# Designing a minibinder against PaaI

Our target is the hydroxyphenylacetyl-CoA thioesterase PaaI from Actinomycetes.

Target sequence: MPDAVPDLPDALADLAGPADFPEARAMWAADAASAALGMHVDHLGAGTARVSMLVRPDMVNGHELCHGGLIASLADSAFALACNSHGPVTVAAGFTVDFLRPGRLGQRLHADAREVSSRGRSGVYDVTVRADHPVDGEVVAEFRGRSRTLADRRA

Starting binder: DEELRALARDQARFLVQTYPGDDAKVERQFKESLRDNGIEPGTPEYERALEYFRVYVEALRLLAQ

The two are predicted to dock like this:
């Protein structure tokens, strides 16, 4: 059982390095839709993001399953963070989503976005949505987003 | 516990940098994330997570000076 909390020098070392993704963070801070759905950013990196959301009673459909549009919204929020991690304002050009298993009331859904390719002003991102555990959880959905970077390099 | 430490580190970095000067909001949002992940107040896991988080928040404040 690890009882050791890192001391301050170890914590400073763990935080050493570049990257704070100011443009993606500003976008998230202004994102009222993600906030209303109770989303949390669990990880943000260059071309990557993990976002989680608890399936609340007000998110279920007539079969007591999480509404597919809300699962897609979760994946879209992770996709948006990942594609805006590079700085320039980047918007969705389109996406597809395949639902493989239901999301159920009380589960935490984890959307794990990864950059597949980035070329010029276009990018492709995959997002895997898993239930309860971000790595070992059952796959609920697979999402592929296509991004388009606007000409200005700054958001 | 390495997973919990990494979560606390990454969330501290994200929250402190996203909401500078709003320490109450930063701590509230981390606590909400723990509860939503089934980590309840009063458990050892919750207390360790909060201890990890607070050290990283302190470190981030020092780095910002």

Every structure and outcome here is a computed prediction rather than a measurement.

## 1. S33→T

The modeled complex suggests that S33→T loosens binding relative to the starting binder, our first parent. S33, on the binder's second helix, rests against target H40. Threonine adds just a methyl group, but this design has no reliable placement, so the cause is unclear. We keep serine.

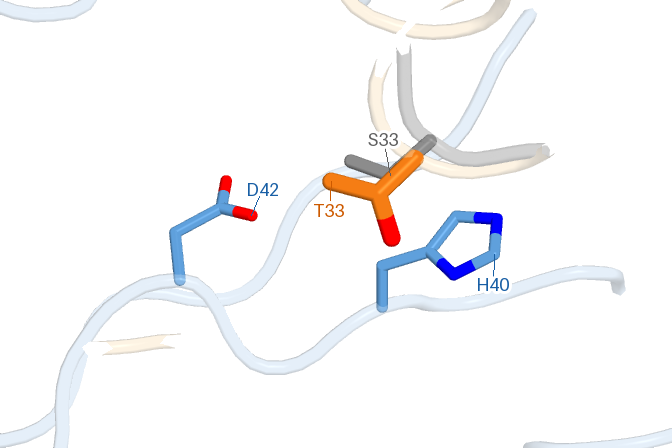
S33→T overlaid on the parent's pose, with the old side chain gray, the new one orange, and target H40 and D42 blue. Each close-up shows one of several predicted models, with close polar atoms joined by dashes; the text counts only contacts that most of the models share.

## 2. Q29→K/S33→V/E51→A

The short version for Q29→K/S33→V/E51→A: better predicted binding. On helix 2, valine offers target H40 a nonpolar surface in place of a hydroxyl, while position 29 still only grazes that histidine. On helix 3, alanine gives up most of glutamate's contact with target V5. Elsewhere, binder L7 leaves target D42, and binder D10 and R13 lose hydrogen bonds. Valine may suit the histidine ring, but we cannot credit any one mutation. All three go forward.

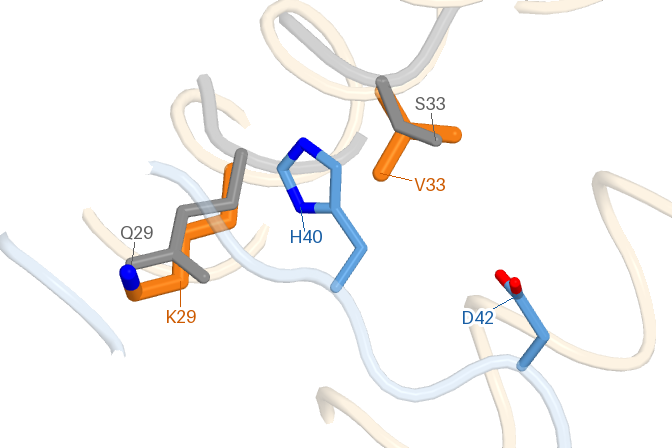
S33→V and Q29→K with target H40 and D42.

## 3. E58→Y

The binder with E58→Y is predicted to fall far short of the parent. Either side chain on helix 3 meets target L8, while binder T18 loses touch with target R25. You might expect a ring to suit leucine, and these contacts hardly explain so large a drop. Glutamate stays.

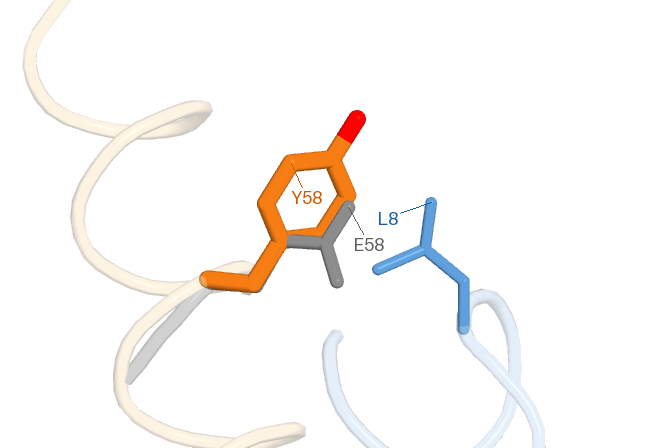
E58→Y with target L8.

## 4. R5→K/Q11→K/A59→V

Modeling suggests that R5→K/Q11→K/A59→V greatly weakens binding. On helix 1, position 5 lets go of target P6, while position 11 keeps its hydrogen bond to the target V41 backbone and trades another for a salt bridge with target D42. On helix 3, valine touches target L12 and L15 rather than A11 and L12, and binder E58 and L62 lose target L8. Perhaps the extra bulk displaces that helix. We keep the parent.

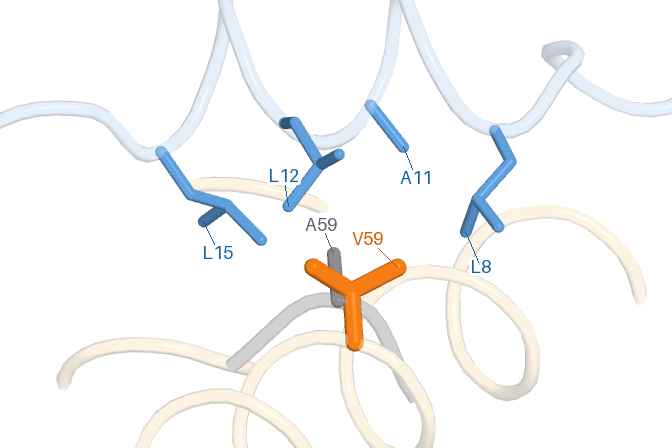
A59→V with target L8, A11, L12 and L15.

## 5. Y19→K/E32→D/N37→S

For Y19→K/E32→D/N37→S, the prediction is much worse binding. In the parent, loop residue Y19 lies against target A29, while E32 and N37 on helix 2 skim target H40 and R108, respectively. Replacing a ring with a charge beside alanine could be costly, but the new complex is too uncertain to tell. None is kept.

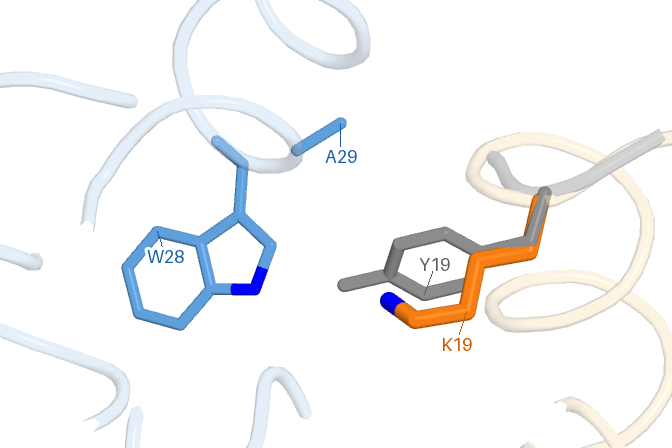
Y19→K overlaid on the parent's pose, with target W28 and A29.

## 6. R13→K

The binder with R13→K is expected to underperform the parent badly. R13, on helix 1, leans on target L15 and hydrogen-bonds to the backbone of target D14. Lysine preserves the charge, yet no dependable complex emerges. Arginine's reach and flat tip may be what matters, and it stays.

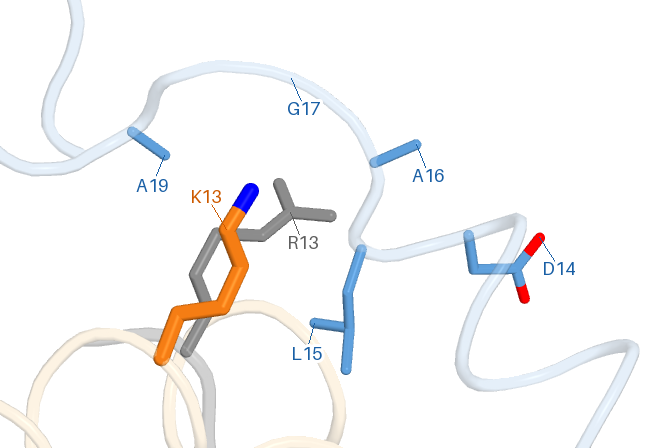
R13→K with target D14, L15 and A16.

## 7. Q11→I/V33→A/A59→V

The model points to far looser binding with Q11→I/V33→A/A59→V. Isoleucine cannot reproduce glutamine's side-chain hydrogen bonds to target V41 and D42, alanine offers target H40 less surface, and valine adds bulk by target A11 and L12. Without a trustworthy structure, each remains a suspect. The parent stands.

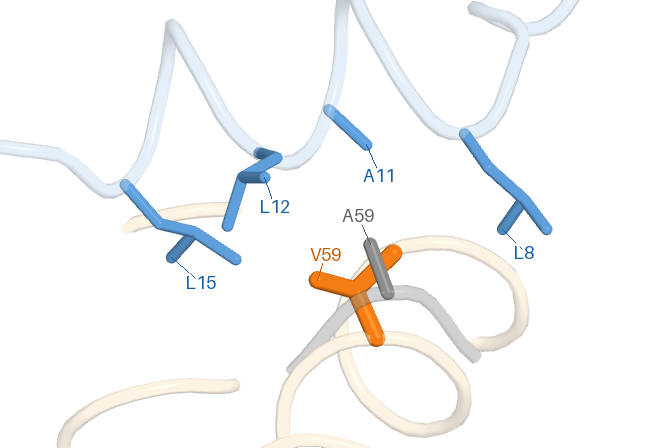
A59→V among target L8, A11, L12 and L15.

## 8. Y19→I

The short version for Y19→I: much weaker predicted binding. This time the loop tyrosine against target A29 changes alone, and the binder cannot be placed with any certainty. Hydrophobic character by itself seems insufficient, so we retain tyrosine.

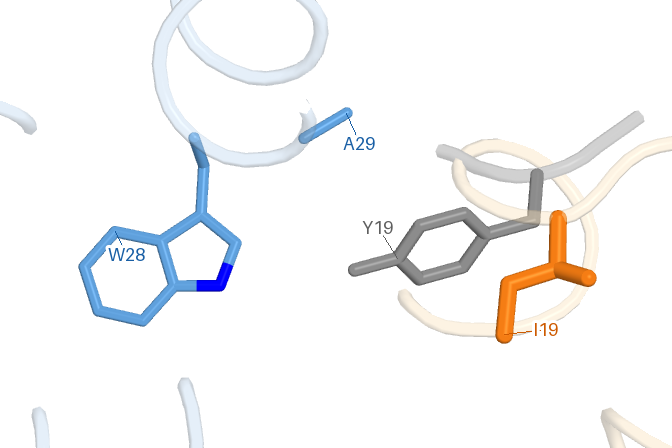
Y19→I with target W28 and A29.

## 9. K29→E

The binder with K29→E trails the parent by a wide margin in predicted binding. Either residue only brushes target H40. Binder D36 stops nestling against that histidine, although binder R13, F14 and A51 gain contacts. The reversal may put too much negative charge on helix 2, but the contacts give no clear answer. Lysine stays.

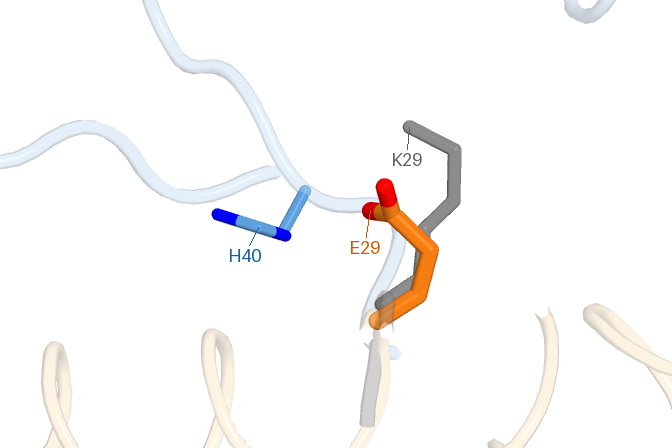
K29→E with target H40.

## 10. Y19→L

Modeling suggests that Y19→L sharply loosens binding. Leucine branches differently from isoleucine, yet it too yields no credible arrangement. Tyrosine's ring or hydroxyl may be needed to cover target A29 or to shape the binder's loop. We stay with the parent.

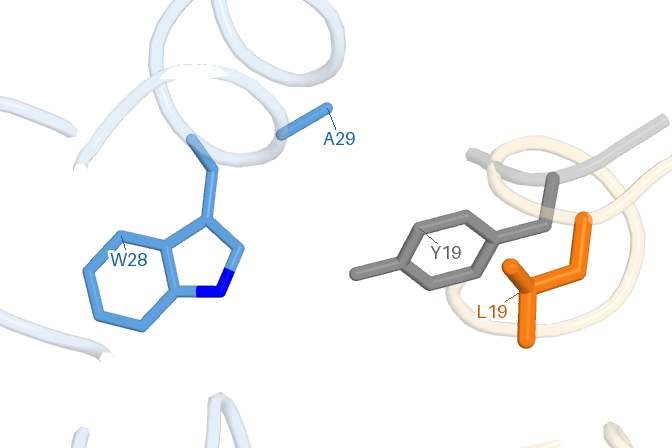
Y19→L with target W28 and A29.

## 11. F14→M/Y19→A/A59→P

For F14→M/Y19→A/A59→P, the computed verdict is much poorer binding. The binder loses the helix 1 ring that meets target W28 and V41, along with the loop ring at target A29. Proline may also distort helix 3 opposite target A11 and L12. The structure is too uncertain to separate these effects, and we drop all three.

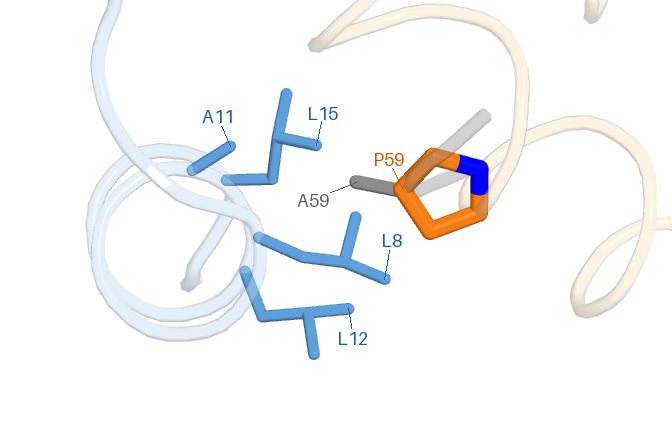
A59→P overlaid on the parent's pose, with target L8, A11, L12 and L15.

## 12. Y56→M

The binder with Y56→M is predicted to bind far less well than the parent. From helix 3, tyrosine spans target P6, A11, D14 and L15, and hydrogen-bonds to that aspartate. Methionine retains only target A11 and L15, and binder V55 and T18 also lose contacts. A broad ring with a polar tip apparently suits this mixed surface, so tyrosine remains.

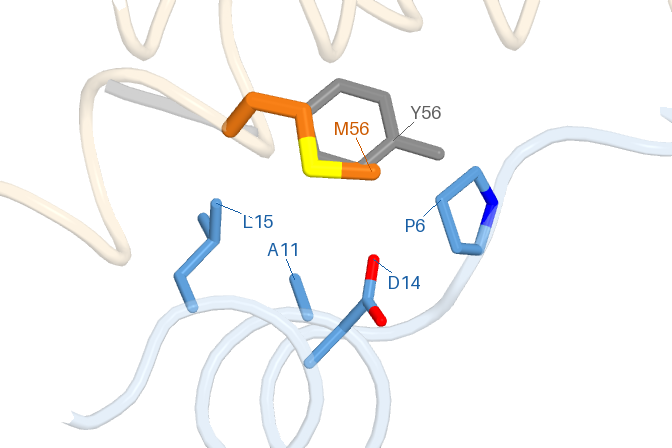
Y56→M with target P6, A11, D14 and L15.

## 13. R13→S

The model suggests that R13→S weakens binding severely. Serine is probably too short to reach target D14 and L15 as arginine does, though we have no reliable complex to inspect. Together with the lysine result, this argues for arginine's size and shape. We keep it.

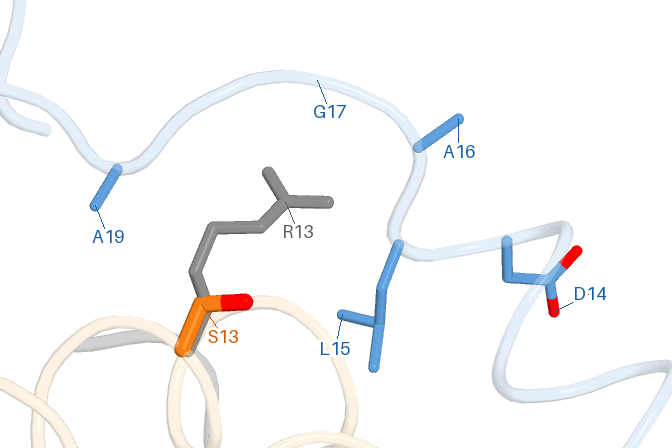
R13→S with target D14, L15 and A16.

## 14. Q17→P

The short version for Q17→P: tighter predicted binding. Both residues sit against target R25, near the end of the binder's first helix. Binder R13 loses its hydrogen bond to the target D14 backbone, so that bond appears dispensable here. The contacts do not explain the gain, though proline may favorably restrict the turn into the loop. This becomes our parent.

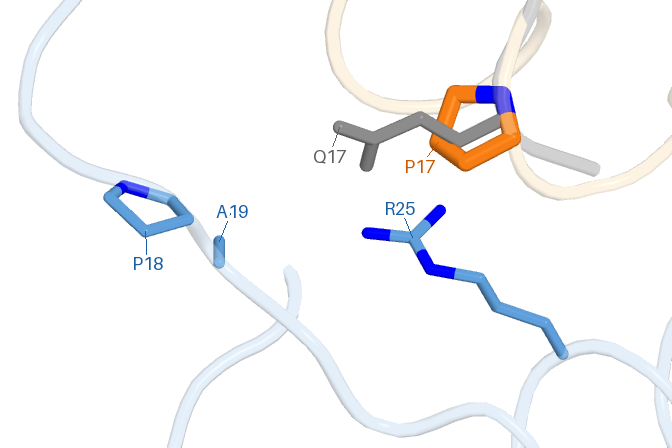
Q17→P with target P18, A19 and R25.

## 15. E32→S/D36→Y/Y56→H

The binder with E32→S/D36→Y/Y56→H is expected to lag far behind the parent. Position 32 remains marginal to target H40. On the same helix, Y36 spreads onto target S52, M53 and R108 and forms new hydrogen bonds, but loses aspartate's bond to target H40. Binder H56 still hydrogen-bonds to target D14, with less packing. Binder Q11 also loses its bond to target D42. A wider footprint at one position evidently guarantees little, and we keep none of these.

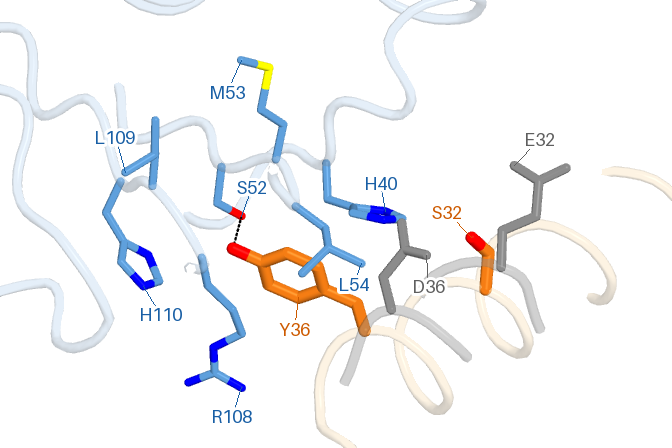
D36→Y and E32→S with target H40, S52, M53, L54 and R108.

## 16. N37→E

The modeled complex suggests that N37→E loosens binding. On helix 2, asparagine lies against target R108 and hydrogen-bonds to it. Glutamate makes a salt bridge instead, while binder D36 loses its packing against target H40. The charge pair may not repay the lost fit, so asparagine stays.

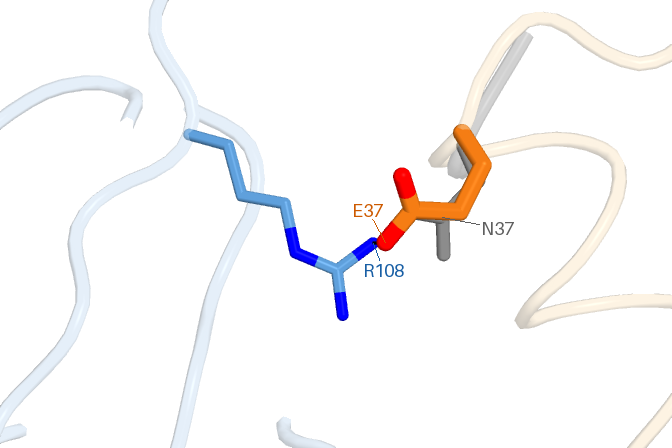
N37→E with target R108.

## What this target wants

Our best binder is design 14, carrying Q17→P/Q29→K/S33→V/E51→A, and it is predicted to bind far better than the start.

Final sequence: DEELRALARDQARFLVPTYPGDDAKVERKFKEVLRDNGIEPGTPEYERALAYFRVYVEALRLLAQ

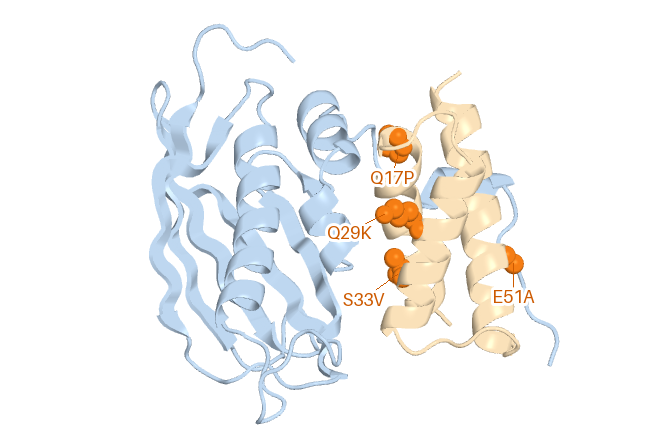
The final complex, with the target pale blue, the binder pale orange, and side chains changed from the start as orange spheres.

Along target V5 to L15, the predictions favor a largely nonpolar face on binder helix 3: Y52, V55, L60, L62 and L63 around the hydrogen-bonding ring of Y56. They prefer glutamate to tyrosine at binder position 58. Small A59 looks prudent, although it only ever changes alongside other mutations.

On binder helix 1 and its loop, they favor arginine at 13 against target L15, proline at 17 against target R25, and tyrosine at 19 against target A29. Polar Q11 and aromatic F14 complete that binder face, on less direct evidence. On helix 2, they favor V33 and D36 at target H40, neutral N37 at target R108, and lysine over glutamate at 29.

Finally, the predictions argue against replacing the binder's Y19 or Y56 with aliphatic side chains, shortening its R13, putting threonine at 33, or assuming that a new salt bridge will pay for lost packing.